The target was a DUF1330 domain-containing protein from Pseudomonadota.

Target sequence: MKGYLVLDFSITDFNVFKEYIEKIPQFIHQHGGKYIVQGVVPETMEGDWSPERLVILEFPSPEKAKAFLKDPDAQPLFAIRHDSTKSQLILLKDATRALQYYRDQPVT

Starting minibinder sequence: LSEEAVRMIVRDVNKDGLLQAIIRAVEEAEQLIRKGPRFLDAAEKIVNGLDEIVSKALEHGGLRREVEDKLLDLFTRLQAAKIKIEEARNQ

Predicted structure:
Amino acid sequence: MKGYLVLDFSITDFNVFKEYIEKIPQFIHQHGGKYIVQGVVPETMEGDWSPERLVILEFPSPEKAKAFLKDPDAQPLFAIRHDSTKSQLILLKDATRALQYYRDQPVT
Amino acid sequence: LSEEAVRMIVRDVNKDGLLQAIIRAVEEAEQLIRKGPRFLDAAEKIVNGLDEIVSKALEHGGLRREVEDKLLDLFTRLQAAKIKIEEARNQ
Repeated sequence: MKGYLVLDFSITDFNVFKEYIEKIPQFIHQHGGKYIVQGVVPETMEGDWSPERLVILEFPSPEKAKAFLKDPDAQPLFAIRHDSTKSQLILLKDATRALQYYRDQPVT
Repeated sequence: LSEEAVRMIVRDVNKDGLLQAIIRAVEEAEQLIRKGPRFLDAAEKIVNGLDEIVSKALEHGGLRREVEDKLLDLFTRLQAAKIKIEEARNQ
């Protein structure tokens, strides 16, 4: 059961942000994570949601994603991101399993 | 890079000529990564050189809003390229 972190962010201070983006990948990889989407500017297809940039991280489980967020050695980098971006972060616990389930259901 | 060199880079990206050259070089590096393992060293040289130029220009400031936005996009793409190169070498 995969876990996904979705980060919506805009950079408010590049000089501070630079350290985060250069160093955070090693912590992502240490917890088995990988980038699915890395700072892409999305195109809004419907509605008012217009994020400036998105990151999507895939982890082997939601627990690994949470362990990454709680890693004491990564906390200084998360503080850097909080000080240098306007950002929002959510966890998707079972998106991969849900999609597979719907594909396997017969259409009536 | 010296302070004088960085000031000249900022001046030149604000005039768009150097900005377009940087955009094309980022695109070239991305293409080299897609071509496969034998091109990764060449891609890495381009990425590392552009990373220094783009990051120093962003750190210095004095950029037109449009130029700053584009350099931020390019900076993000350069970091993505570094990760892709590392991943390709570990496979």

All structures and outcomes described here came from computation, and none was measured at the bench.

The first trial made the substitution D73→N in helix 4 of the binder, where the aspartate only grazed the target's R53. The change was predicted to be helpful, and this design became the parent for subsequent trials. N73 hydrogen-bonded to the backbone of target Q38, binder D69 gained a salt bridge with R53 and packing against target V41, and binder L72 reached target I11. Binder E59, T76 and A80 gave up some packing. An amide can donate a hydrogen bond where a carboxylate cannot, which probably helped seat the helix against the target's strands.

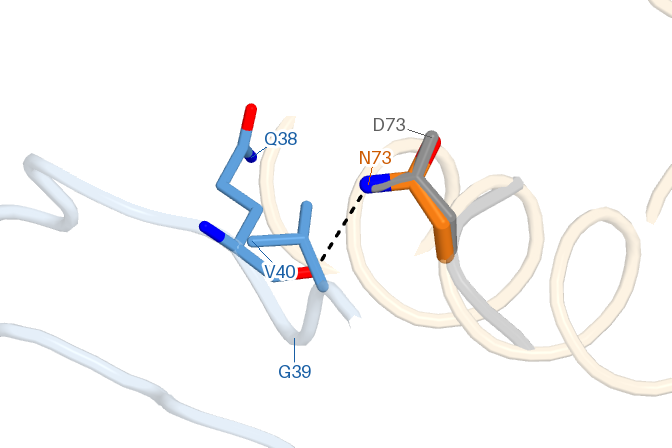
D73→N near target Q38, G39 and V40, with the old binder laid onto the new pose, the old side chain gray, the new one orange and target residues blue. These views use one predicted model apiece and draw its polar contacts as dashes; some don't hold up in repeat predictions, and the text doesn't count them.

Next, D69→Q removed the charge from the binder aspartate that lay against target V41 and paired with R53. The predicted effect was strongly negative. The model could not place this binder with confidence, so there were no new contacts to read, though loss of the salt bridge was a plausible cause.

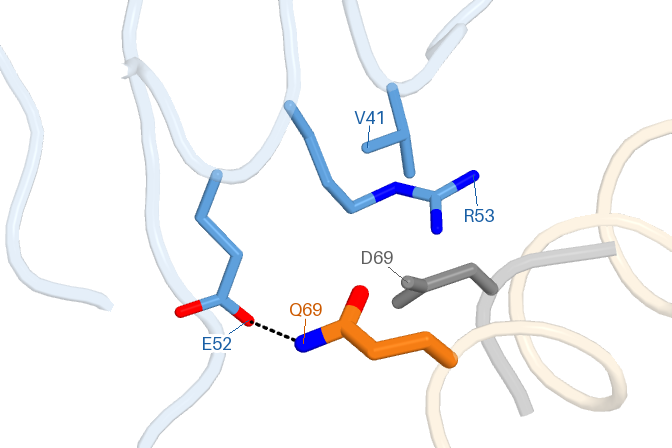
D69→Q, with target V41, E52 and R53.

Binder L72, also in helix 4, rested against target I11, F14 and R53. With L72→M, the design was less likely to bind, by the model. Methionine kept those neighbours and reached target F17 too, so lost contact was not the explanation. Its greater flexibility may have cost more than the added reach returned.

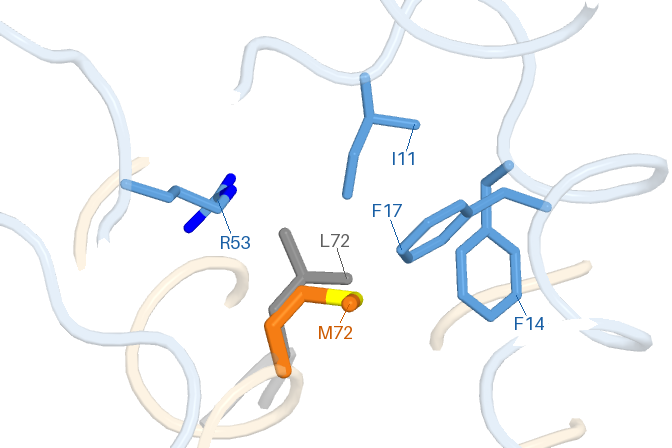
L72→M among target I11, F14, F17 and R53.

The substitution Q79→N shortened a binder side chain that touched I21 and E22 on a target helix. Its predicted effect was positive, and N79 joined N73 in the parent. Asparagine touched the same residues, leaving the gain without an obvious source. Perhaps the shorter amide fitted the space with less strain.

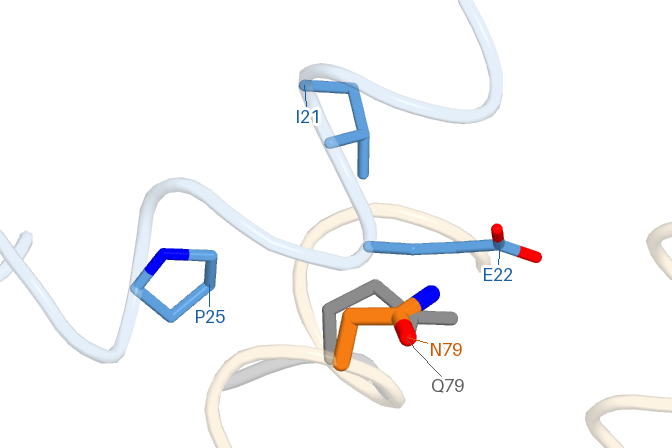
Q79→N beside target I21, E22 and P25.

In this new parent, N73→D put aspartate back in place of the asparagine bonded to the backbone of target Q38. The reversal was predicted to be very harmful, and N73 stayed. The pose shifted, the hydrogen bond disappeared, and D73 only skimmed target V41 and R53, while binder D69 lost its hold on both. New packing by binder A80 and I83 did not compensate. This supported the idea that the backbone bond set the position of helix 4.

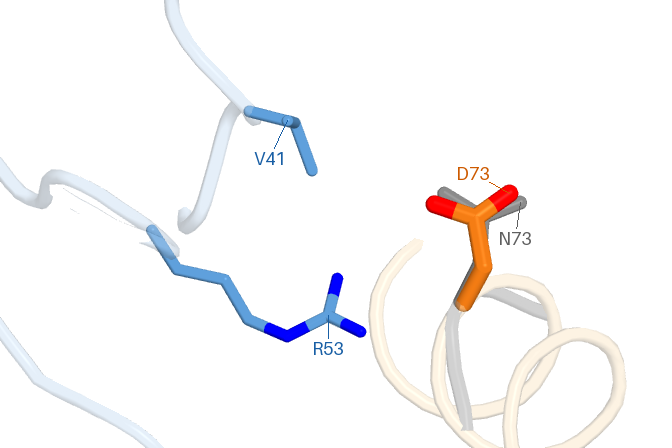
N73→D near target V41 and R53, with the old binder superimposed on the new pose.

A turn along the helix, T76→Q replaced a binder threonine that sat against Y35 and Q38 in the target's strands. By the model, the resulting design was far less likely to bind. Glutamine traded those contacts for packing against target I21 and a hydrogen bond to the backbone of G39. That bond may have been too little payment for moving a polar amide out of water and into fairly hydrophobic surroundings.

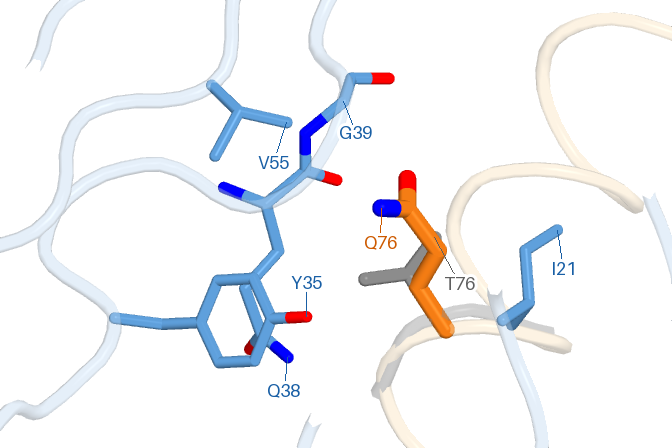
T76→Q, with target I21, Y35, Q38, G39 and V55.

Over in binder helix 2, E30→Y changed a glutamate that made only glancing contact with target Q38. This was predicted to be very harmful. The tyrosine found no stable partner on the target, and binder N73 lost its backbone bond. Binder D69 left target V41 and R53 and ended up near the like-charged E52. The damage therefore seemed indirect, arising from a disturbance of the polar contacts on helix 4.

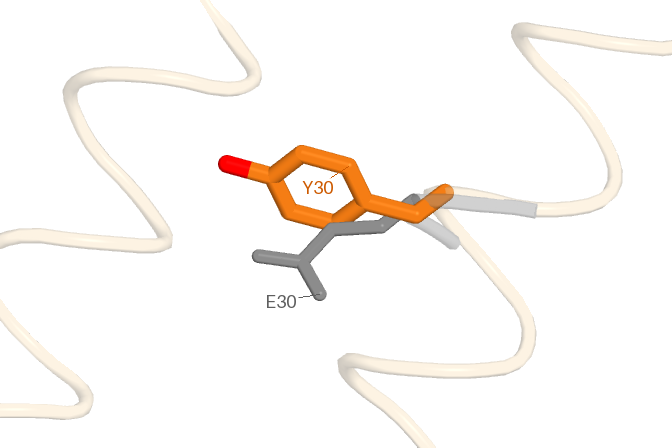
E30→Y, with the old binder laid onto the new pose and no target residue near enough to draw.

The trial of R77→K kept the positive charge of a helix 4 arginine that leaned on target Q38. The predicted effect was large and negative. Lysine made no lasting contact with the target, and the binder also lost the N73 hydrogen bond and the packing of D69 and E59 against target V41 and K18, respectively. Charge alone was apparently insufficient, and arginine's longer reach and flat guanidinium group may have braced this region.

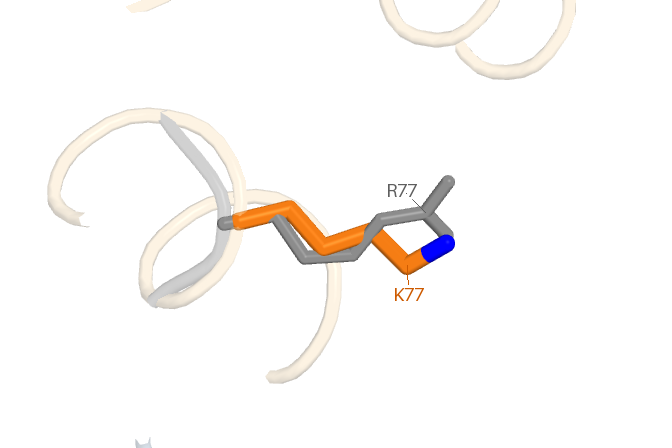
R77→K, with the old binder superimposed on the new pose and no target residue within drawing range.

In binder helix 3, L58 lay against the ring of target F14. The substitution L58→M was predicted to be harmful. Methionine still touched F14, but binder L72 lost that ring and met target F9 instead. The leucines seemed to hold F14 jointly, so that reshaping one unsettled the other.

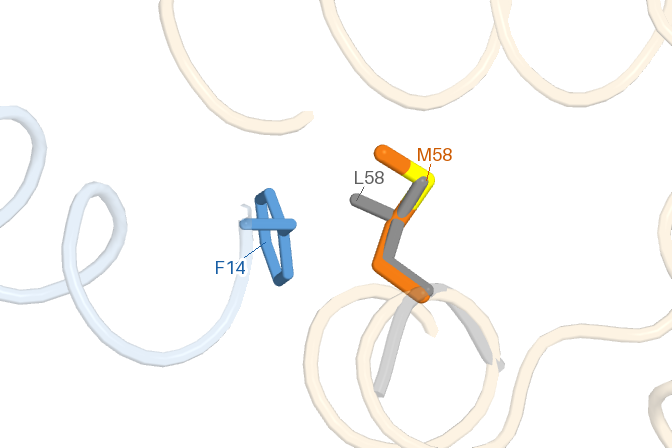
L58→M next to target F14.

F75→H put a smaller, more polar ring where the binder's phenylalanine spanned target F14, K18, I21 and E22. The model judged this design less likely to bind. Histidine lost E22 while retaining the rest, and it was probably a poorer cover for the nonpolar surface formed by F14, I21 and the aliphatic stem of K18.

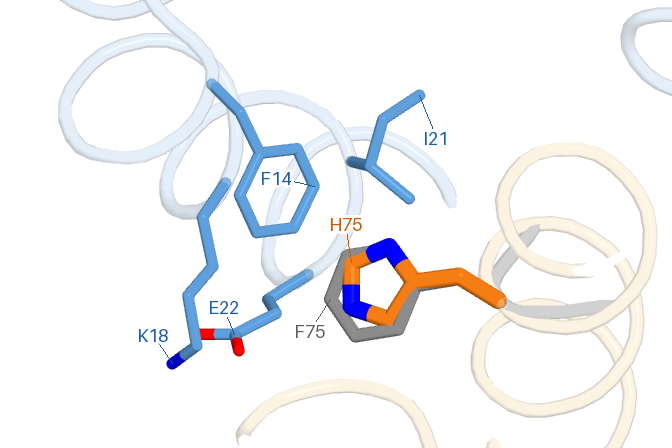
F75→H against target F14, K18, I21 and E22.

With L58→F, an aromatic ring took the place of the helix 3 leucine touching target F14. The predicted effect was strongly negative. F58 itself contacted F14, but binder E59 and L72 both lost it, with L72 again turning up against target F9. The bulkier side chain likely crowded its neighbours off the ring.

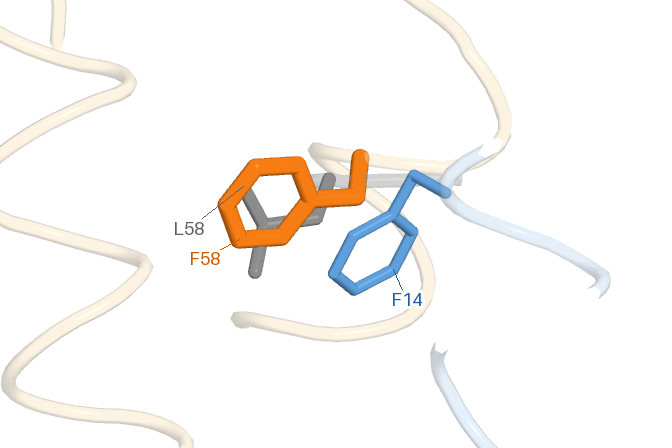
L58→F next to target F14.

T76→M offered a long, nonpolar side chain in place of the binder threonine beside target Y35 and Q38. It was predicted to be helpful, and the parent now carried M76 along with N73 and N79. Methionine gave up Y35 but lay against target F9, F17, I21, Q38 and G39, while binder L72 lost contact with target R53. It appeared to fill a hydrophobic recess between the target's helix and strands. Since the similarly long glutamine had fared so badly, nonpolar character probably mattered as well as reach.

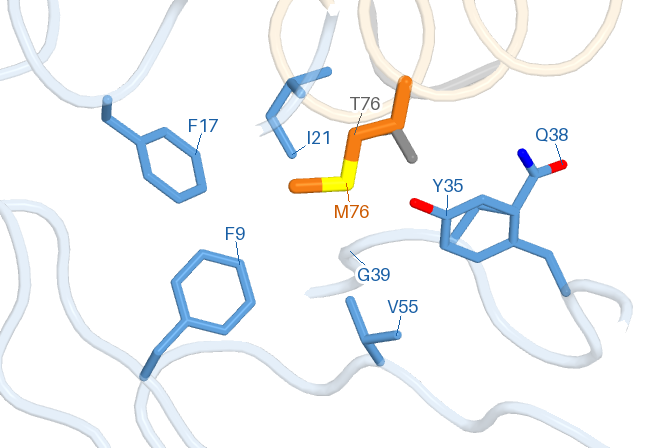
T76→M among target F9, F17, I21, Y35, Q38, G39 and V55.

Binder N79 still touched target I21 and E22 when N79→Y was tried. The design became much less likely to bind, by the model. Tyrosine met target I21, P25 and Y35 and hydrogen-bonded to Y35, but the pose shifted. Despite further new contacts, including a bond from binder N73 to target R53, the salt bridges from binder R65 to target E52 and from binder D69 to R53 both broke. The large ring may have levered the earlier turns of helix 4 out of position.

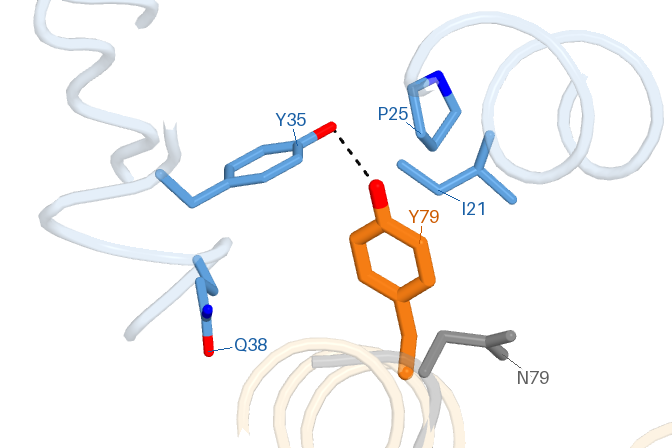
N79→Y near target I21, P25, Y35 and Q38, with the old binder laid onto the new pose.

The substitution L58→V placed a shorter, β-branched residue at the binder leucine facing target F14. Its predicted effect was negative. Valine kept the contact with F14, but neighbouring binder E59 no longer lay against target K18. With methionine and phenylalanine also falling short, the position seemed to need leucine's particular shape in addition to hydrophobicity.

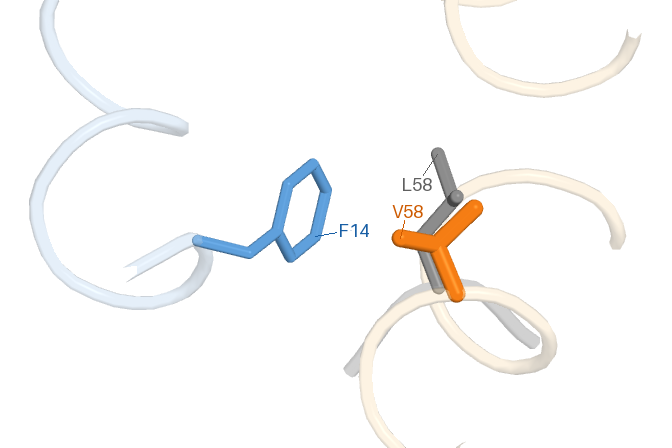
L58→V next to target F14.

Binder E59 touched target F14 and K18 and formed a salt bridge with the lysine. Neutralizing it through E59→Q was predicted to be harmless but to bring no real gain, so the parent kept its glutamate. Glutamine preserved the packing without the salt bridge, suggesting that this charge pair contributed little.

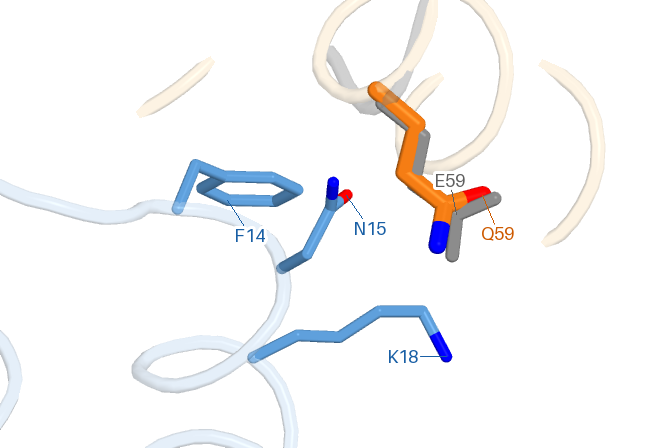
E59→Q, with target F14, N15 and K18.

N79→Q restored the binder's original glutamine where asparagine contacted target I21 and E22. The substitution was predicted to be harmful, and N79 was retained. Glutamine had the same partners, but binder M76 lost target F9 and F17 and touched Y35 instead. A compact residue at position 79 may have let the helix settle more snugly, which would fit both comparisons with glutamine and the result with tyrosine.

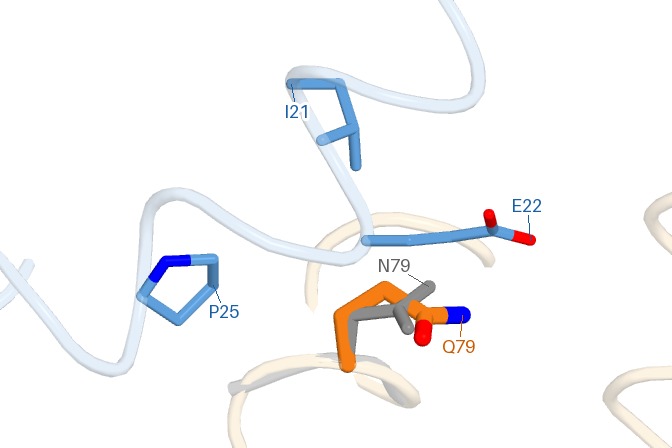
N79→Q beside target I21, E22 and P25.

The best design overall combined D73→N, T76→M and Q79→N. Its interface was modelled with confidence, and it was predicted to be far more likely to bind than the starting design.

Final sequence: LSEEAVRMIVRDVNKDGLLQAIIRAVEEAEQLIRKGPRFLDAAEKIVNGLDEIVSKALEHGGLRREVEDKLLNLFMRLNAAKIKIEEARNQ

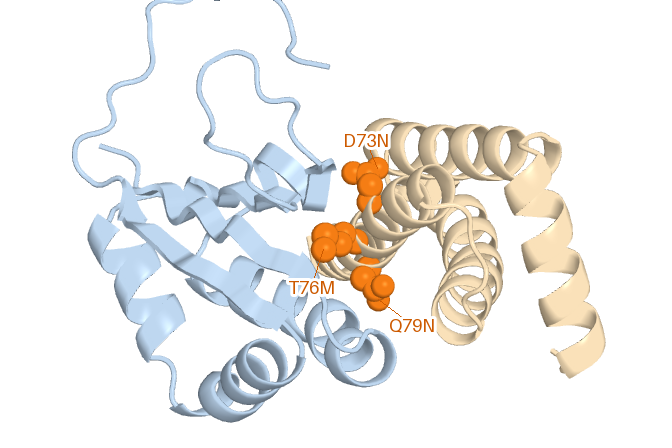
The whole final complex, with the target pale blue, the binder pale orange and the side chains that differ from the start as orange spheres.

Against this target, the predictions favored a binder helix with a nonpolar centre and well-placed polar contacts. At the centre, they preferred methionine at binder position 76, reaching target F9, F17 and I21, and phenylalanine at 75, lying along the target helix. Leucines at 58 and 72 suited target F14 better than the alternatives tried, while position 59 accepted either glutamate or glutamine.

Among the polar positions, the model favored asparagine at 73 to bond with the backbone of target Q38, arginine at 77 to rest against that same residue, aspartate at 69 to pair with target R53, and a compact asparagine at 79. The final model also paired binder R65 with target E52 and set binder I83 and E87 against target H29, although no substitution tested those positions.

The predictions argued against glutamine at 76, histidine at 75, lysine at 77, aspartate at 73, and tyrosine at either 79 or the peripheral position 30. Extra local contacts did not make a design more likely to bind, by the model, when they came at the expense of the packing around target F14 or the salt bridge to target R53.